# Reading a minibinder interface on an SCP domain

Our starting design is a 70-residue minibinder that lays its fourth strand along a strand of the target, an SCP domain-containing protein from Methylocystis bryophila.

Target sequence: MYRIGLSACAALVLAGCNSTEPASTGLLQPPEHHALESGGASLDENVAREMISLYRKTNGLAEVANDPALQKAAQFQANAMAEAGRLDHNVKGTFLKRIAACGRGRGYAVENVSAGYKSFDAALAGWRRSKLHNENLLEPHVRRMGIATAYAPEARYKVFWALIMSD

Starting binder: DDDDDDDELLDEQVRRFINDEGRRVIYYRRRFRNADGRRVDIRKAYEIPGEGDDYYPAQSVILYVDDDDD

Binder residues 59, 61, 63 and 65 form backbone hydrogen bonds with target Val113, Glu111, Ala109 and Gly107, respectively. Every structure and binding change here is computed, not measured. Each step mutates the best binder so far, which we call the reference.

## Step 1: E47L

We begin on the binder's third strand, where Glu47 hydrogen-bonds to target Ser130 and rests against His133. For the E47L variant, the predicted strength of binding shrinks sharply. Leucine still reaches His133 but cannot bond to Ser130, which may explain the drop, although a distant salt bridge to target Arg106 also disappears.

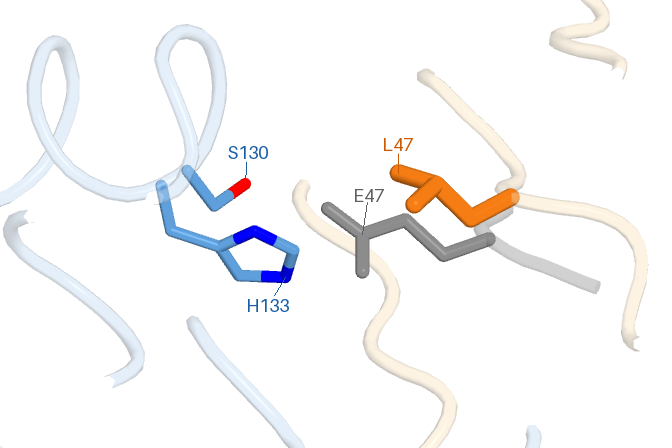
E47L beside Ser130 and His133, with the old side chain gray, the new one orange and target residues blue. Throughout, dashed lines are the polar contacts of just the one model drawn; the text follows the consensus of the predictions, so the two can differ.

## Step 2: E21D/V40A/P49D/Y56D

Binder Glu21 forms a salt bridge with target Arg129, Val40 grazes Leu96, Pro49 grazes Tyr157, and Tyr56 lies against Ala115 and Tyr157. The expected effect on affinity is strongly detrimental. No reliable bound arrangement emerges, so we have no new contacts to inspect and cannot single out a mutation.

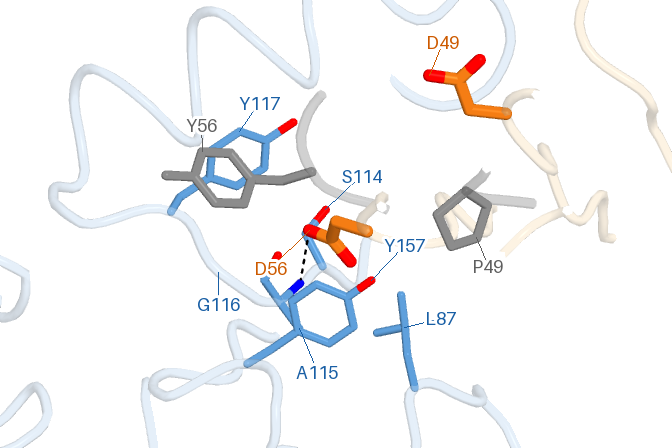
Y56D and P49D near target Ala115 and Tyr157.

## Step 3: P57N

Binder Pro57, in the fourth strand, only brushes target Leu87 and Ser114. When P57N is introduced, modelled binding improves, and this becomes our reference. Asparagine hydrogen-bonds to target Ser114 and Tyr117 and nestles against His133.

Notice that the strand pairing also slips by one residue: binder position 58 now partners target Val113, and 64 partners Gly107. Proline lacks a backbone NH and suits strands poorly, so both its removal and the new bonds plausibly help.

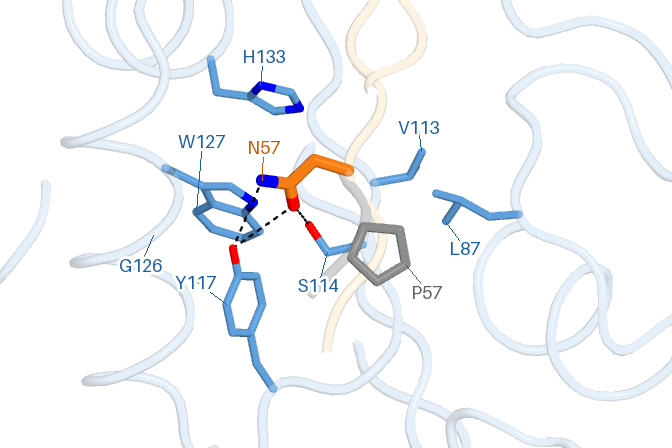
P57N near target Ser114, Tyr117 and His133.

## Step 4: N34D

Asn34, on the binder's second strand, has no lasting contact with the target. The N34D binder is predicted to be on par with the reference, which we keep. Aspartate makes no lasting contact either, so its charge probably matters little here.

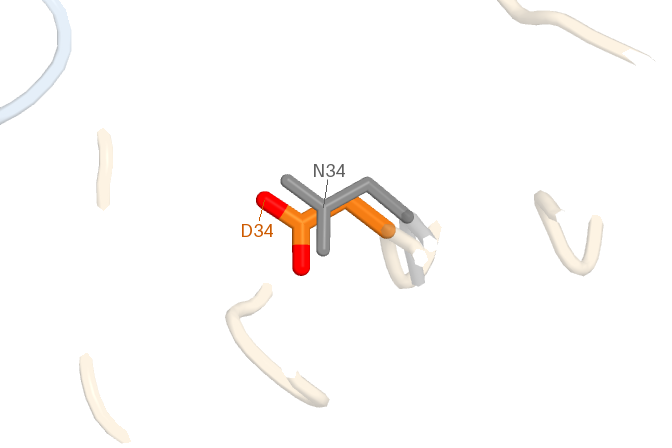
N34D, with no target residue close enough to draw.

## Step 5: E47M/A58E/Q59F/Y64I

Binder Glu47 bonds to target Ser130, Ala58 pairs with Val113, Gln59 bonds to His89 and Asn136, and Tyr64 pairs with Gly107. Together, these mutations seem to diminish predicted affinity greatly. Methionine loses the Ser130 bond, and positions 58, 59 and 64 all largely disengage. Disrupted strand pairing is the likely cause, whichever mutation triggers it.

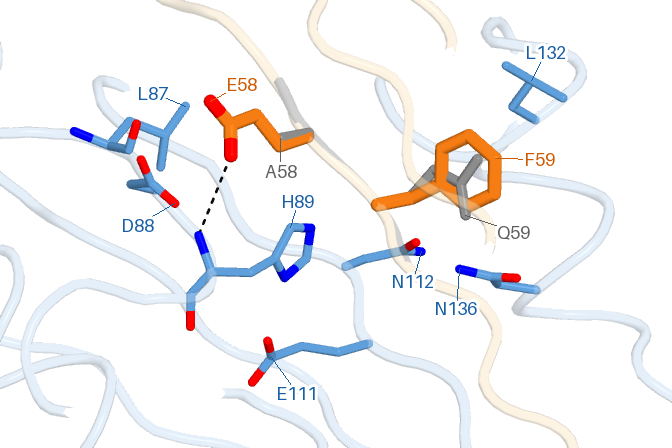
Q59F and A58E near target Leu87, His89 and Asn136.

## Step 6: Y46N/E47L/D54H/Y64E

Binder Tyr46 bonds to target Asp88 and leans on His89, Glu47 bonds to Ser130, Asp54 skims Tyr157, and Tyr64 covers Arg106 and Gly107. For this variant, computed binding strength falls steeply. Asn46 loses contact, Leu47 gives up the Ser130 bond, and Glu64 keeps Gly107 but leaves Arg106. Removing two aromatic rings may contribute, though E47L was already costly alone in the starting design.

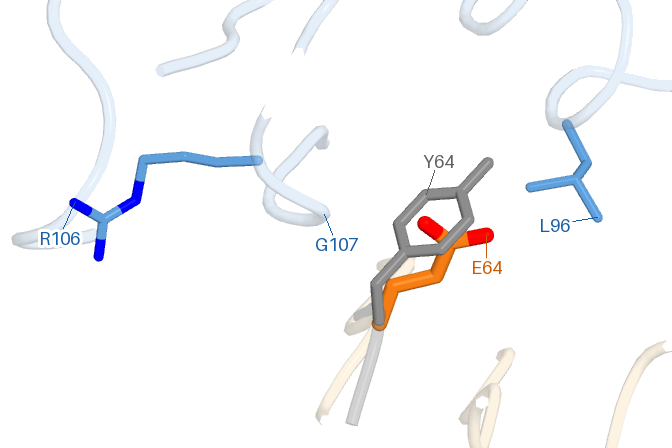
Y64E near target Leu96, Arg106 and Gly107.

## Step 7: Q59M

Binder Gln59 sits against target Leu132 and His133, bonding to Asn136 through its side chain and His89 through its backbone. No effect on affinity is expected from Q59M, and the reference stays. Methionine keeps everything but the Asn136 bond, suggesting that a flexible side chain of similar size is enough.

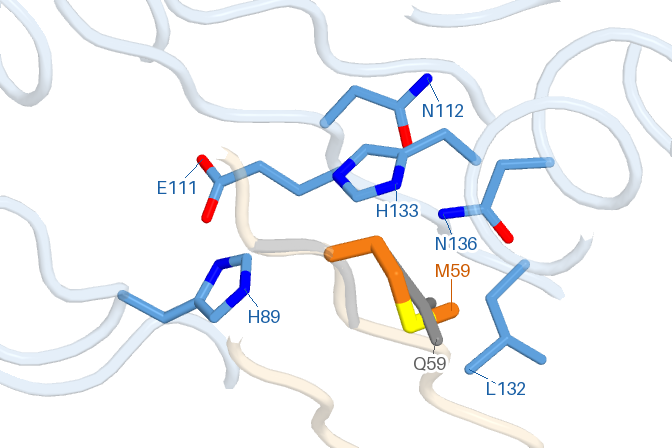
Q59M among target His89, Leu132, His133 and Asn136.

## Step 8: E21M/K44R/Q59M/Y64F

Binder Glu21 has its salt bridge to target Arg129, Lys44 touches His89, Gln59 meets Leu132 and His133, and Tyr64 covers Arg106 and Gly107. With these mutations, predicted binding improves, and we carry all four forward.

Met21 gives up the salt bridge, while Arg44 and Met59 keep their packing. Phe64 additionally reaches target Leu96 and Gly105, and the backbone of binder residues 50 and 51 bonds to Arg156. Broader nonpolar packing is a plausible reason, but only Q59M has been tested alone, and it was neutral.

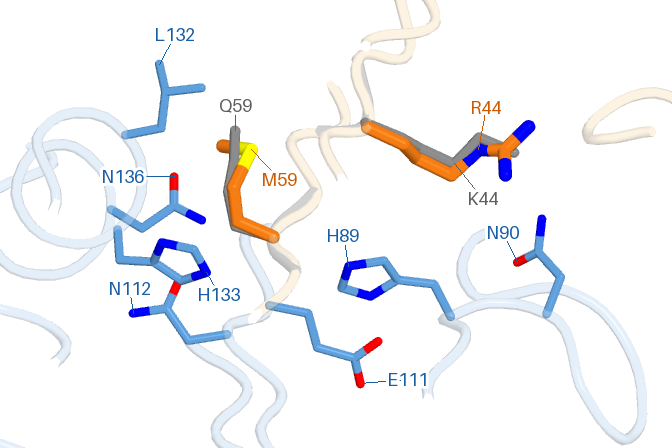
Q59M and K44R near target His89, Leu132 and His133.

## Step 9: Y28E/N57R/S60D/F64Y

Binder Tyr28 has no stable target contact, Asn57 bonds to target Ser114 and Tyr117, Ser60 tucks against His89 and Phe95, and Phe64 spans Leu96 and residues 105 to 107. This binder is predicted to be much looser than the reference. Arg57 loses the Ser114 bond, and Tyr64 loses Gly105 and Arg106. Asp60 keeps its contacts but brings negative charge near target Glu111, another possible cost.

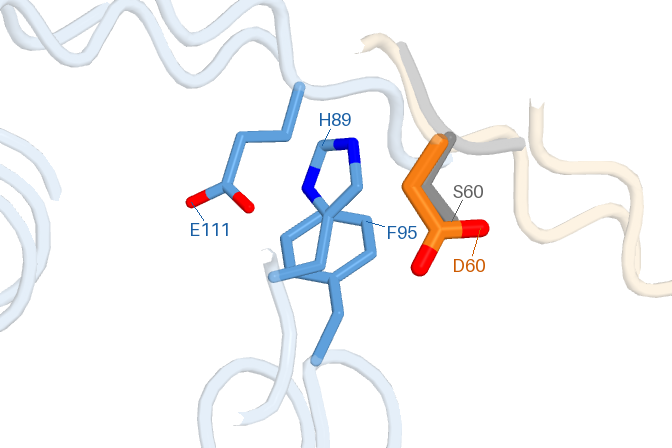
S60D beside target His89, Phe95 and Glu111.

## Step 10: E51K/M59I/I62F/L63N

Binder Glu51 bonds through its backbone to target Arg156, Met59 meets Leu132 and His133, Ile62 sits on Phe95 and Leu96, and Leu63 on Tyr108. The combination seems to diminish modelled affinity. Positions 59 and 63 keep their partners and Phe62 gains some, but Lys51 leaves Arg156, perhaps through charge repulsion. Binder Tyr46 also loses His89, so those losses may outweigh the extra packing.

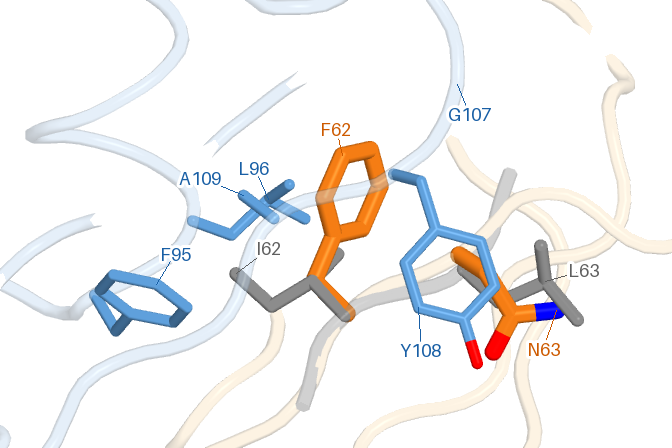
I62F and L63N near target Phe95, Leu96 and Tyr108, with the old binder laid onto the new pose.

## Step 11: D2L/I42V/M59N/I62T

Binder Asp2 bonds to target Asn90, Ile42 touches Leu96, Met59 meets Leu132 and His133, and Ile62 sits on Phe95 and Leu96. For this variant, expected binding strength drops substantially. Leu2 and Val42 lose contact, although Asn59 gains a bond to Leu132's backbone. Thr62 stays in place but is smaller and more polar, so poorer coverage of the target's hydrophobic patch may contribute.

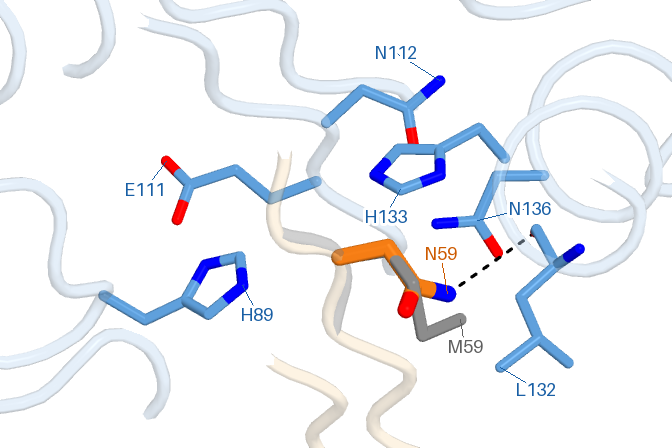
M59N among target His89, Leu132, His133 and Asn136.

## Step 12: A45K/Y55Q/S60V/F64R

Binder Ala45 grazes target Leu132, Tyr55 lies on Gly116 and Tyr117, Ser60 meets His89 and Phe95, and Phe64 reaches Leu96 and Arg106. The predicted effect on affinity is severely detrimental. Lys45 and Gln55 gain hydrogen bonds to target Ser130 and Tyr117, and Val60 retains its contacts. Arg64, however, loses the ring's packing and brings positive charge near Arg106, which may outweigh those gains.

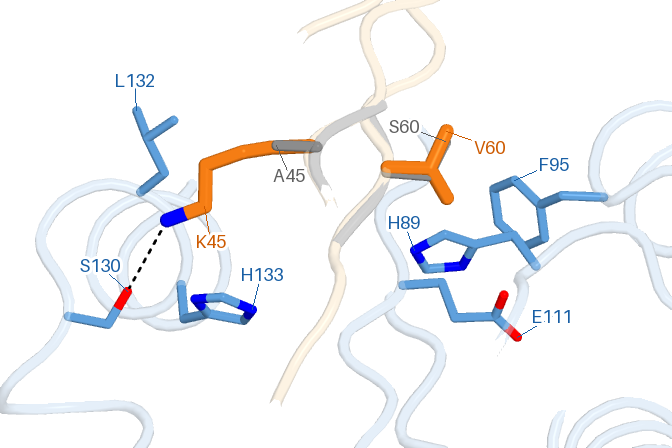
S60V and A45K near target His89, Phe95, Ser130 and Leu132, with the old binder laid onto the new pose.

## Step 13: I42R/E51D/G52Y/S60L

Binder Ile42 touches target Leu96, Glu51 and Gly52 lie by Arg156, and Ser60 fits against His89 and Phe95. When these mutations enter the reference, modelled binding is greatly weakened. The complex has no trustworthy placement, so contacts cannot tell us why. Crowding at 60 and charge beside Leu96 are both possibilities.

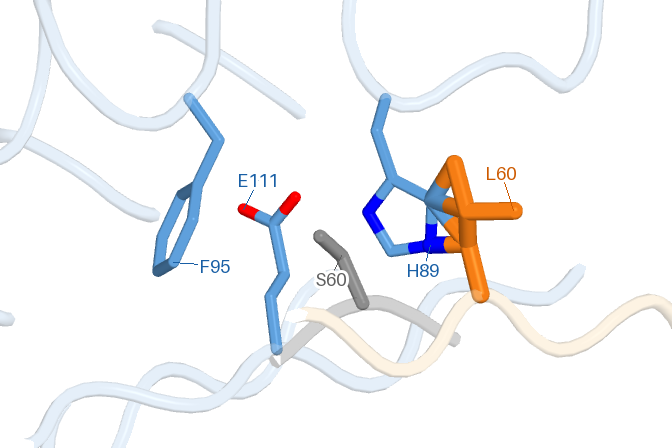
S60L beside target His89, Phe95 and Glu111.

## Step 14: V61R

Binder Val61 rests on target Val110. The V61R binder is expected to match the reference, so we leave the mutation behind. Arginine keeps Val110, bonds to Asn136 and forms a salt bridge with Glu139, while binder Tyr46 loses a bond to His89. The cost of shedding water and ordering a long side chain may offset the new interactions.

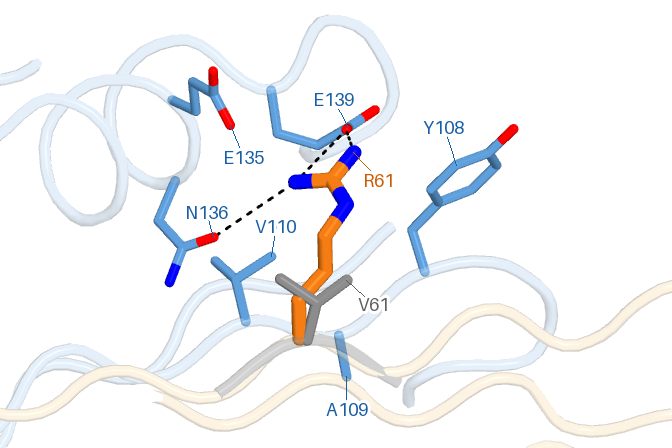
V61R near target Val110, Asn136 and Glu139.

## Step 15: F32M/A45Q/A58T/V61L

Binder Phe32 touches target Leu96, Ala45 grazes Leu132, Ala58 meets Leu87 and Val113, and Val61 rests on Val110. This set seems to reduce predicted affinity sharply. Thr58 and Leu61 keep their partners and Gln45 settles onto Leu132, but both Met32 and the unchanged Ile42 leave Leu96. Uncovering that leucine is a plausible explanation.

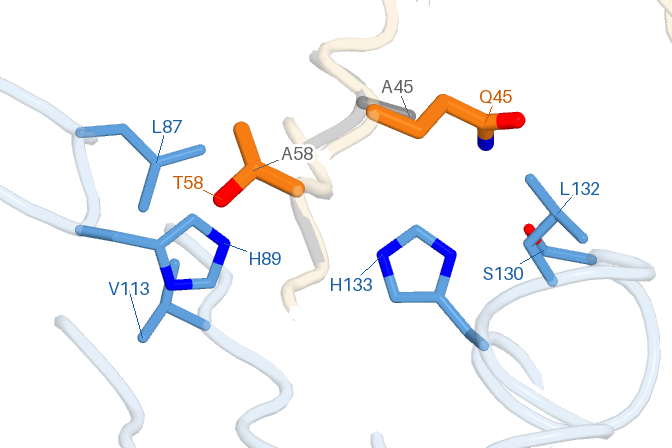
A58T and A45Q near target Leu87, Val113 and Leu132.

## Step 16: Y56V

Binder Tyr56 lies against target Leu87, Ala115 and Tyr157, pairing with Ala115's backbone. For the Y56V variant, computed binding strength persists, and the reference stands. Valine loses only the packing against Ala115, so the aromatic ring appears dispensable.

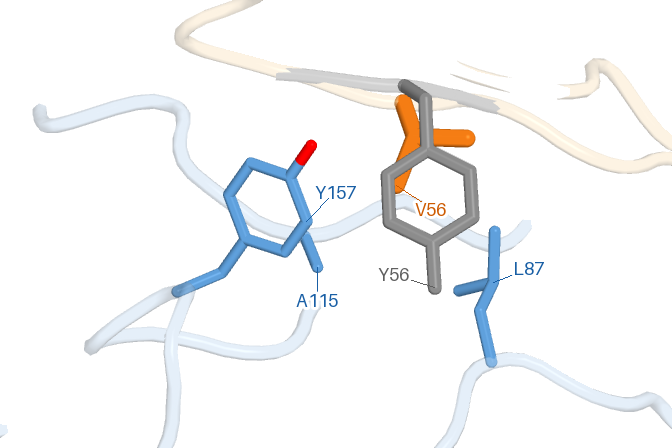
Y56V beside target Leu87, Ala115 and Tyr157.

## What this target wants

The best design comes from step 8, carries E21M/K44R/P57N/Q59M/Y64F, and is predicted to bind far better than our starting point.

Final binder: DDDDDDDELLDEQVRRFINDMGRRVIYYRRRFRNADGRRVDIRRAYEIPGEGDDYYNAMSVILFVDDDDD

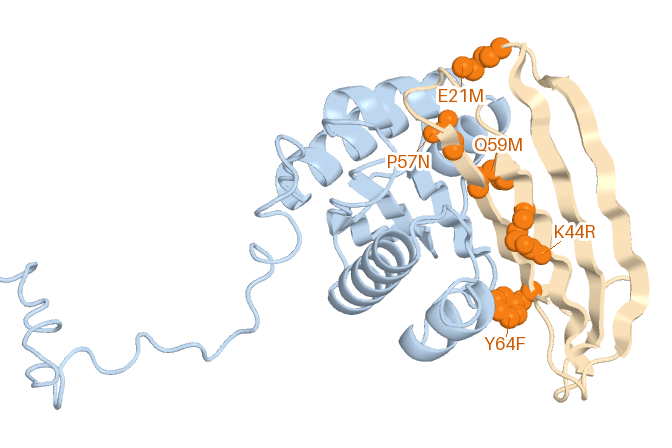
The final complex, with the target pale blue, the binder pale orange and side chains that differ from the start as orange spheres.

The predictions favor an unbroken strand whose positions 56, 58, 60, 62 and 64 pair with target Ala115, Val113, Glu111, Ala109 and Gly107. The clearest single gain is asparagine replacing proline at 57, where it bonds to target Ser114 and Tyr117.

Combined mutations suggest, less certainly, keeping binder Phe32, Ile42, Ile62 and Phe64 around target Leu96, small residues at 58 and 60, and Tyr46 against target Asp88 and His89. There is latitude elsewhere: tyrosine or valine at 56, glutamine or methionine at 59, and valine or arginine at 61.

The models argue against replacing Glu47 with leucine, stripping nonpolar cover from target Leu96, or placing positive charge beside its Arg106 and Arg156. And an extra hydrogen bond or salt bridge does not by itself bring tighter predicted binding.